A glycine in an exposed loop, offering backbone where its neighbours offered side chains, was the most distinctive residue of this site on Prp, a ribosomal processing cysteine protease from Spirochaetota. The binder was an antibody Fv, with its heavy chain (HC) and light chain (LC) each numbered sequentially. All structures and binding changes described here were computed, and none was measured in the lab.

Target sequence: MITVMFNVYANGLLNTITISGHAEFDKKGKDIVCAAVSVLIQTFYMTLKQLDGLIVNLIDDKVFSVTIENDFKNYTETLYGICSFLLTGIYLLKKNYPDYIKIINKGVNNGTS

Starting design: VH: EVQLVESGGGLVQPGGSLRLSCAASGFIIGIRLIHWVRQAPGKGLEWVASINVYARTISYADSVKGRFTISADTSKNTAYLQMNSLRAEDTAVYYCARVSPEGPGASLDYWGQGTLVTVSS VL: DIQMTQSPSSLSASVGDRVTITCRASQSIGNYLAWYQQKPGKAPKLLIYSASSLQSGVPSRFSGSRSGTDFTLTISSLQPEDFATYYCQQSYGSSVGGITFGQGTKVEIK

Backbone model:
Amino acid sequence: MITVMFNVYANGLLNTITISGHAEFDKKGKDIVCAAVSVLIQTFYMTLKQLDGLIVNLIDDKVFSVTIENDFKNYTETLYGICSFLLTGIYLLKKNYPDYIKIINKGVNNGTS
Amino acid sequence: EVQLVESGGGLVQPGGSLRLSCAASGFIIGIRLIHWVRQAPGKGLEWVASINVYARTISYADSVKGRFTISADTSKNTAYLQMNSLRAEDTAVYYCARVSPEGPGASLDYWGQGTLVTVSS
Amino acid sequence: DIQMTQSPSSLSASVGDRVTITCRASQSIGNYLAWYQQKPGKAPKLLIYSASSLQSGVPSRFSGSRSGTDFTLTISSLQPEDFATYYCQQSYGSSVGGITFGQGTKVEIK
């Protein structure tokens, strides 16, 4: 079971997304569910890092966690697109592999300037 | 140009139902937050509900929870408020509003002109 | 729930006056506060977001400030078009992402 946990700012932009666990859909190296989640979250992180001046924090340990700090600079419109793409992909994977992905939507959980 | 146009208000008896629509143009509702805010005659503003379509987050005020349902149809760029079990205290002008992209908060930068809902015998 | 207590409920003022409206939050909300102007028969208009940031197209005579849980909207020199009702609104949020408005302040011509 892969767990995807996230929360958002009051404006709807993603604050933190955390990926943990394993889908166990197939063997290690052949698990297409794990591969799909991995590509989505790593591409998301790499795309954010292209936005000069945006503060993005990565934890890559037992979990994979990406946090966007609340100083969005002038990237807010771009971030809506990137966050929407990511979450659409995650929910599509949940729809197609409901027994292998758990989504925990923490909702709005503050962010201070 | 960003615009929001509410429709579907009218006169209804207590216990009745209405569906309000919020037609958006100049932005994509599928990637923004929409709020419904109401104002009883001569009274202040009261938040009713919100939807974030892509994050699949929906919230309701306690006063409407279980009776009202917010939804969206992204193909029509339109949000809806289904109002059931209406009471006299639901009489208000209903606004839909967009959350501003500026800052991490939920300030409301564009509002519709509102649609009147009157609940009386 | 976060309660917003707005004062005064009404005031009378003359053109050219400095007007101050306050809003107190029942708990810390950081800078997650907005101010709105509403004229009779019209939708509210956003004036200030993030406690002190001026919305595009809003005249510079409007300003917002914060001291702890106390927030202030100031109109430095009241103009005829500024007679309206003003609302504060918090968006620090709740577990369900709700927002809360103050009860409003009506600014009338003396």
């Amino acid at each position: 079971m892969i767990t995807v946990m996230f929360n958002v700012y009051a404006n709807g932009l993603l604050n933190t997304i955390t990926i943990s666990g394993h889908a166990e859909f197939d063997k290690k190296g052949k698990d297409i569910v794990c591969a799909a989640v991995s590509v989505l979250i790593q591409t998301f992180y790499m795309t954010l890092k292209q936005l000069d001046g945006l503060i993005v924090n990565l934890i890559d340990d037992k979990v994979f966690s990406v946090t966007i700090e609340n100083d969005f600079k002038n990237y807010t419109e771009t971030l809506y697109g990137i966050c929407s793409f990511l979450l659409t992909g995650i929910y599509l994977l949940k729809k197609n592999y409901p027994d292998y992905i758990k989504i925990i939507n923490k909702g709005v959980n503050n962010g201070t300037s | 140009e960003v615009q929001l146009v509410e429709s579907g208000g009218g006169l209804v008896q207590p216990g009745g139902s209405l569906r309000l629509s919020c037609a958006a143009s100049g932005f994509i509702i599928g990637i923004r937050l929409i709020h419904w805010v109401r104002q009883a005659p001569g009274k202040g503003l009261e938040w009713v509900a919100s939807i974030n379509v892509y994050a699949r987050t929906i919230s309701y005020a306690d006063s409407v929870k279980g009776r009202f349902t917010i939804s969206a149809d992204t193909s029509k760029n339109t949000a809806y408020l289904q109002m059931n079990s209406l009471r006299a205290e639901d009489t208000a002008v209903y606004y839909c509003a967009r959350v501003s992209p500026e800052g991490p908060g939920a300030s409301l930068d564009y509002w519709g002109q509102g649609t009147l809902v009157t609940v009386s015998s | 729930d976060i309660q917003m207590t707005q004062s005064p409920s009404s005031l009378s003022a003359s053109v050219g006056d400095r007007v101050t409206i306050t809003c107190r939050a029942s708990q810390s909300i950081g800078n997650y506060l907005a101010w709105y102007q509403q004229k009779p028969g019209k939708a509210p208009k956003l004036l200030i977001y993030s406690a002190s940031s001026l919305q595009s197209g809003v005249p510079s005579r409007f300003s917002g400030s914060r001291s702890g849980t106390d927030f202030t909207l100031t109109i430095s020199s009241l103009q005829p078009e500024d007679f309206a009702t003003y609302y504060c609104q918090q968006s620090y949020g709740s577990s369900v992402g709700g927002i809360t408005f103050g009860q409003g302040t009506k600014v009338e011509i003396k």

That glycine, target Gly12, initially lay against HC Leu33 and hydrogen-bonded through its backbone to HC Tyr54. HC Arg32 and Tyr54 reached the adjoining helix, CDR-H3 ran along target Tyr9 to Asn11, and the LC met the C-terminal tail. Each variant added one mutation to the running best.

## Variant 1: HC p.Thr57Val

With HC p.Thr57Val, in CDR-H2, predicted affinity rose. Threonine had hydrogen-bonded to target Asn105, whereas valine rested against Gly107. The swap replaced a hydroxyl with a methyl at nearly constant size, suggesting that a compact nonpolar group suited this spot. The variant became the running best.

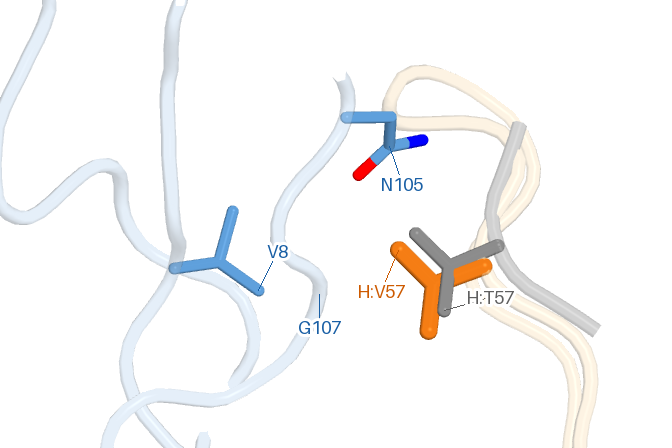
HC p.Thr57Val is shown with the old side chain in gray, the new one in orange, and target Val8, Asn105 and Gly107 in blue. Dashes in these pictures mark polar contacts in a single prediction; the discussion ignores those that don't recur across predictions.

## Variant 2: HC p.Ala106Asn

HC p.Ala106Asn, in CDR-H3, underperformed by a wide margin in silico. Alanine had sat against target Ala10, and with asparagine the complex could not be modelled reliably. A close fit between two methyl groups may have left no room for a larger, polar amide. Ala106 stayed.

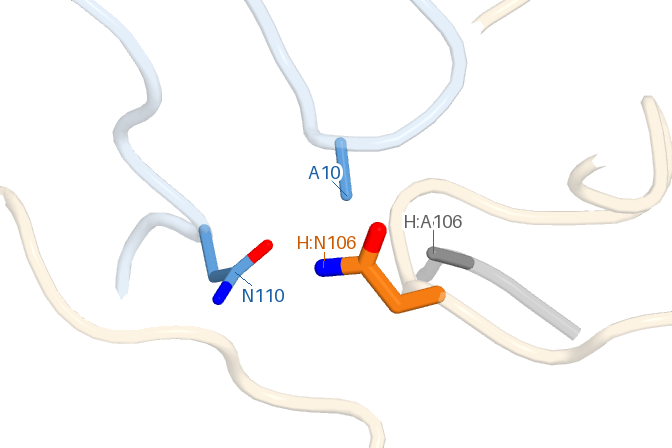
HC p.Ala106Asn is shown with target Ala10 and Asn110.

## Variant 3: HC p.Ile31Tyr

The variant carrying HC p.Ile31Tyr, in CDR-H1, was predicted to bind more weakly. Both side chains touched target Ser84 on the helix, and HC Tyr54 even gained contact with Gly12. These contacts did not explain the decline, though the ring found no new partner for its extra bulk. Ile31 was retained.

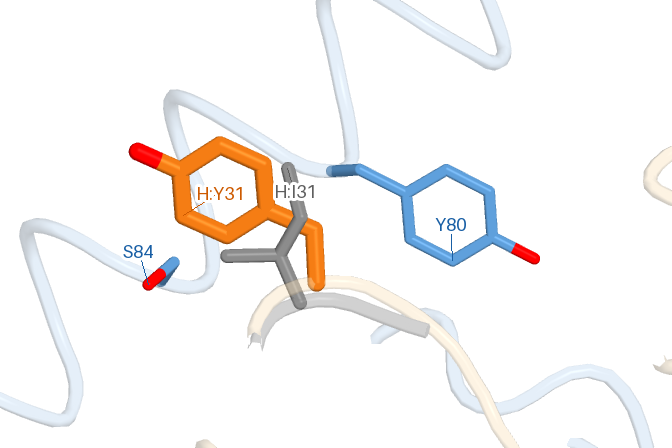
HC p.Ile31Tyr is shown with target Tyr80 and Ser84.

## Variant 4: HC p.Arg32Met

Predicted affinity fell sharply with HC p.Arg32Met, in CDR-H1. Arginine had formed a salt bridge with target Glu77 and leaned on Tyr80. Methionine is also long and flexible, but uncharged, and it yielded no dependable model of the complex. Without new contacts to inspect, the fall could not be pinned on the lost charge. The mutation was dropped.

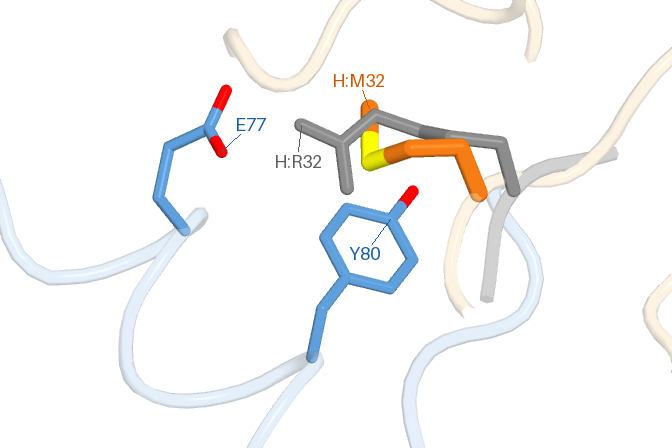
HC p.Arg32Met is shown with target Glu77 and Tyr80.

## Variant 5: LC p.Ser95Phe

For LC p.Ser95Phe, in CDR-L3, predicted affinity was much lower. In the running best, serine touched target Val108 and hydrogen-bonded to its backbone. Phenylalanine met Asn109 instead. A large hydrophobic ring was plausibly a poor match for this mostly polar tail, and it was not kept.

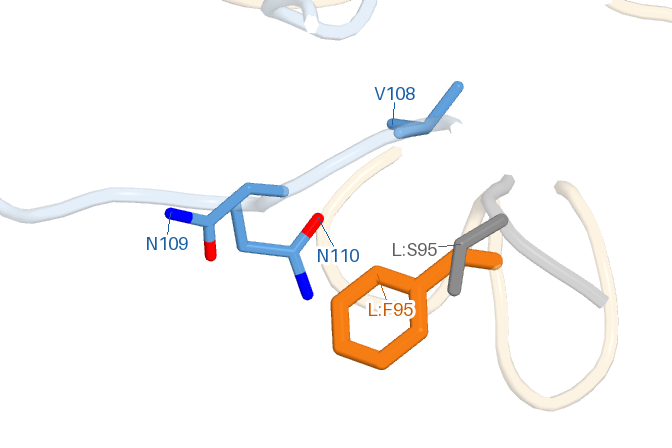
LC p.Ser95Phe is shown with target Val108, Asn109 and Asn110.

## Variant 6: HC p.Val57Phe

HC p.Val57Phe underperformed the running best in silico. Phenylalanine kept valine's contact with target Gly107 and added Val108, but HC Leu33 lost touch with Asn11 and Gly12. The ring may have won its extra surface by shifting the fit elsewhere, so this position seemed to favor a small nonpolar residue. Val57 remained.

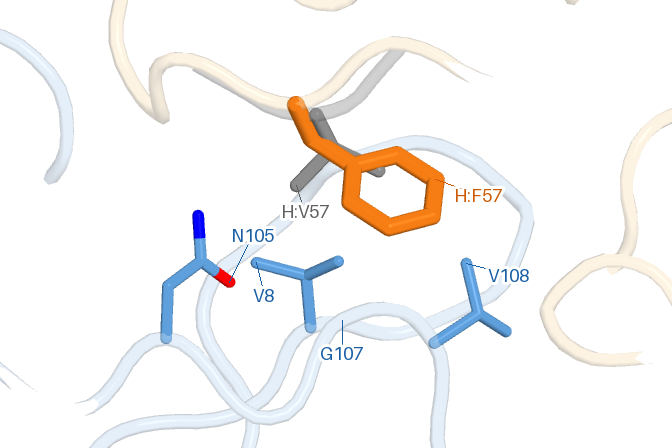
HC p.Val57Phe is shown with target Val8, Asn105, Gly107 and Val108.

## Variant 7: HC p.Arg56Ile

After HC p.Arg56Ile, in CDR-H2, the Fv was predicted to bind far more weakly. Isoleucine still lay against target Tyr91, but lacked the backbone hydrogen bond that arginine had made to Asn105. HC Asn52 also lost its hydrogen bond to the Gly12 backbone, and HC Val57 left Gly107. Branching close to the main chain may have disturbed the whole loop. Arg56 stayed.

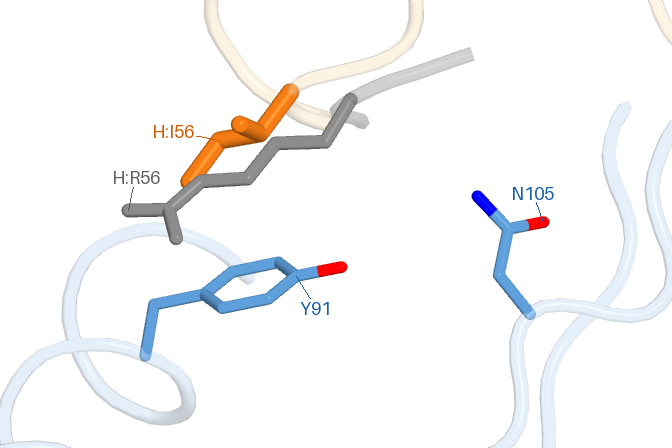
HC p.Arg56Ile is shown with target Tyr91 and Asn105.

## Variant 8: LC p.Tyr92Phe

LC p.Tyr92Phe, in CDR-L3, lowered predicted affinity. Phenylalanine preserved both the packing and the backbone hydrogen bond with target Asn110, but no longer reached Gly111, and HC Ile31 parted from Ser84. The missing hydroxyl had shown no hydrogen bond to the target, so it perhaps contributed reach or a better match to polar surroundings. Tyr92 was retained.

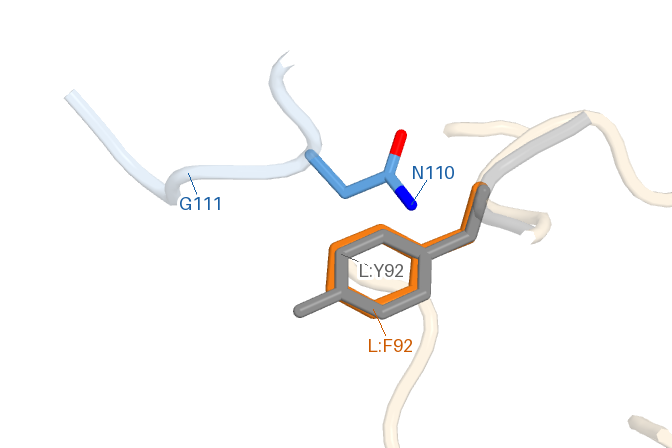
LC p.Tyr92Phe is shown with target Asn110 and Gly111.

## Variant 9: LC p.Ser95Pro

LC p.Ser95Pro outperformed the running best in silico. Serine's hydrogen bond and packing with target Val108 disappeared, and proline made no consistent contact with the target, so contacts did not account for the gain. Proline restricts the backbone and may have steadied CDR-L3. The result also suggested that phenylalanine had suffered from its bulk more than from the lost hydrogen bond. Pro95 was carried forward.

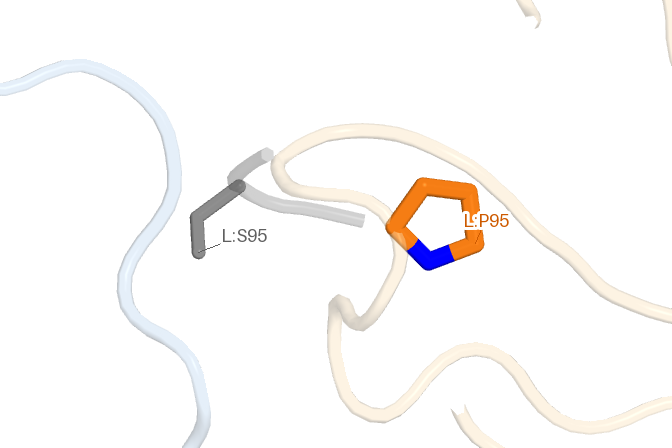
LC p.Ser95Pro is shown with the old binder laid onto the new pose and no target residue near enough to draw.

## Variant 10: HC p.Pro101Ser

Predicted affinity was essentially unchanged by HC p.Pro101Ser, in CDR-H3. Serine, like proline, touched target Thr76 and made a backbone hydrogen bond to it. Either small side chain could apparently support that main-chain interaction. The running best kept Pro101.

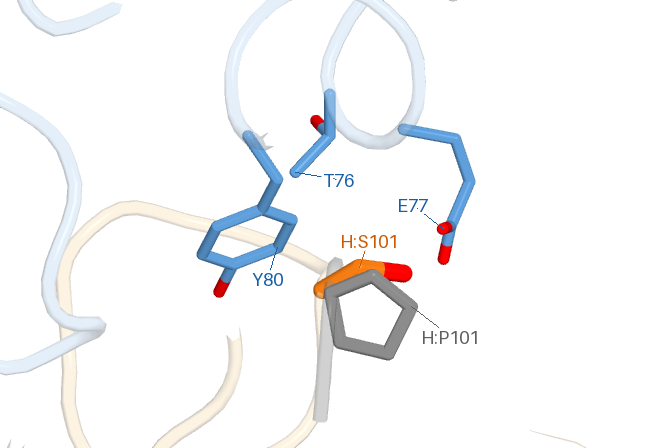
HC p.Pro101Ser is shown with target Thr76, Glu77 and Tyr80.

## Variant 11: HC p.Ala55Phe

HC p.Ala55Phe, in CDR-H2, brought a steep fall in predicted affinity. Alanine had hydrogen-bonded through its backbone to target Asn105, while the phenylalanine variant could not be placed on the target with any certainty. Where the main chain approached so closely, there was probably no space for a ring. Ala55 stayed.

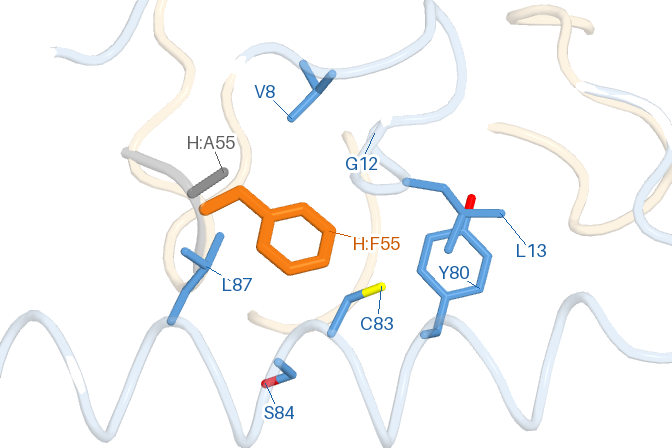
HC p.Ala55Phe is shown with target residues including Val8, Gly12, Leu13, Cys83 and Leu87.

## Variant 12: HC p.Leu33Val

With HC p.Leu33Val, in CDR-H1, the Fv was predicted to bind more tightly. Leucine had pressed against target Asn11 and Gly12, whereas the shorter valine only grazed these two and Ala10. Since direct contact lessened, a possible explanation was that the target loop had more room to settle. Val33 joined the running best.

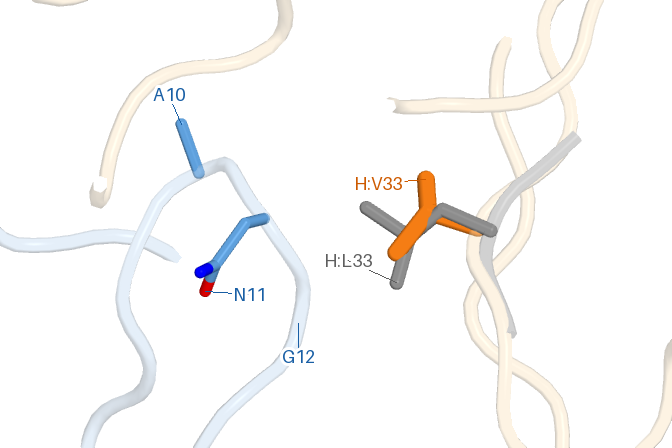
HC p.Leu33Val is shown with target Ala10, Asn11 and Gly12.

## Variant 13: HC p.Arg32Ile

HC p.Arg32Ile performed on a par with the running best in silico. Isoleucine gave up the salt bridge to target Glu77 but stayed against Tyr80. Elsewhere, HC Tyr54 gained contact with Gly12 and HC Ile31 lost Ser84. The charge therefore appeared dispensable, at least in this background. Why methionine had fared so differently was unclear, though the design had changed in between. Arg32 remained.

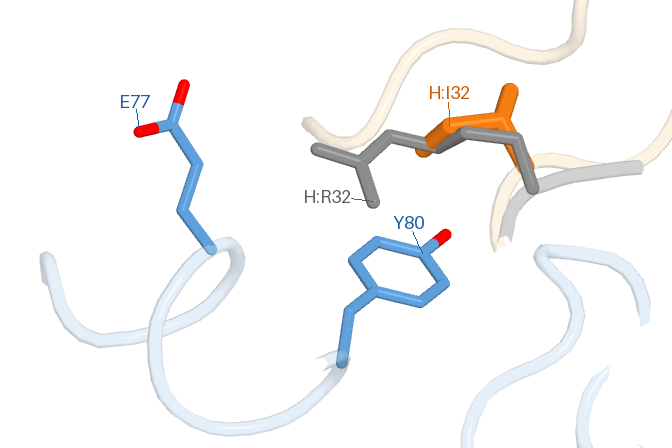
HC p.Arg32Ile is shown with target Glu77 and Tyr80.

## Variant 14: HC p.Asn52Leu

Predicted affinity was higher with HC p.Asn52Leu, in CDR-H2. Asparagine had hydrogen-bonded to the backbone of target Gly12, and leucine instead nestled against Gly12 and Val8. HC Ile31 lost Ser84, and HC Pro101 lost both its packing and its hydrogen bond with Thr76. Covering a small nonpolar patch apparently outweighed these losses. The variant became the running best.

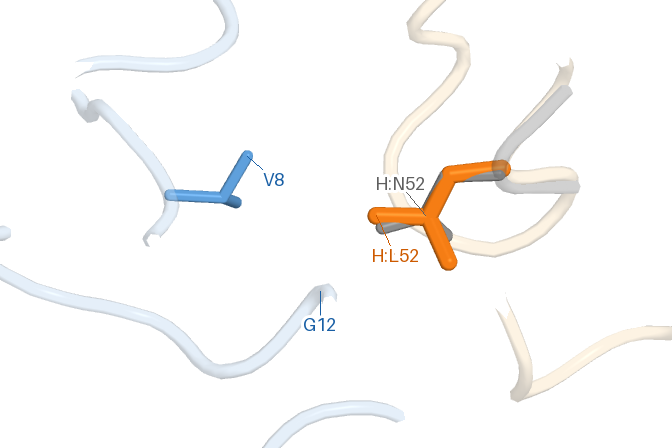
HC p.Asn52Leu is shown with target Val8 and Gly12.

## Variant 15: HC p.Leu52Ile

HC p.Leu52Ile left predicted affinity about level. Isoleucine still touched target Gly12 but no longer reached Val8. This suggested that an aliphatic group beside Gly12 mattered more than the particular contact with Val8. Leu52 was retained.

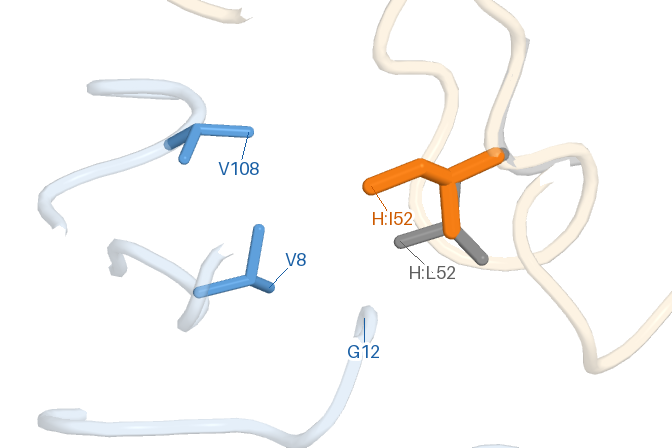
HC p.Leu52Ile is shown with target Val8, Gly12 and Val108.

## What the target favored

The best design overall combined HC p.Leu33Val, p.Asn52Leu and p.Thr57Val with LC p.Ser95Pro. Its interface was modelled with confidence, and its predicted affinity was far higher than that of the starting design.

Final design: VH: EVQLVESGGGLVQPGGSLRLSCAASGFIIGIRVIHWVRQAPGKGLEWVASILVYARVISYADSVKGRFTISADTSKNTAYLQMNSLRAEDTAVYYCARVSPEGPGASLDYWGQGTLVTVSS VL: DIQMTQSPSSLSASVGDRVTITCRASQSIGNYLAWYQQKPGKAPKLLIYSASSLQSGVPSRFSGSRSGTDFTLTISSLQPEDFATYYCQQSYGSPVGGITFGQGTKVEIK

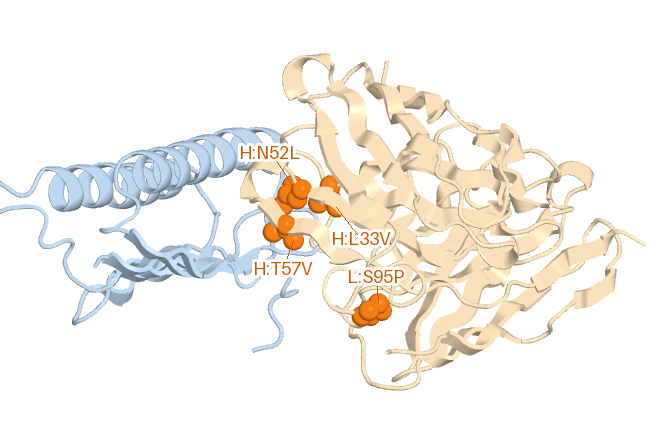
The whole final complex is shown with the target in pale blue, the binder in pale orange and the side chains that differ from the start as orange spheres.

The modelled interface centred on the target loop from Tyr9 to Gly12. HC Gly103 and Pro104 held it through backbone hydrogen bonds, with Pro104 also touching Tyr9, Asn70 and Phe72. HC Tyr54 linked the Gly12 backbone to helix residues Cys83, Ser84 and Leu87. These three binder residues were never mutated, so their importance was inferred from contacts alone.

Around them, the predictions favored modest aliphatic side chains on the HC: valine at 33 beside target Asn11, leucine or isoleucine at 52 beside Gly12, and valine at 57 beside Gly107. They also favored keeping HC Ala106 against Ala10, and HC Ala55 and Arg56 with their backbone bonds to Asn105. HC position 32, against Tyr80, accepted arginine or isoleucine, and 101 accepted proline or serine. On the LC, tyrosine was preferred at 92 and proline at 95.

The predictions disfavored aromatic rings at HC 31, 55 and 57 and LC 95, along with methionine at HC 32, isoleucine at HC 56 and asparagine at HC 106. Overall, they favored a close, uncrowded fit around the Gly12 loop, even at the cost of a hydrogen bond.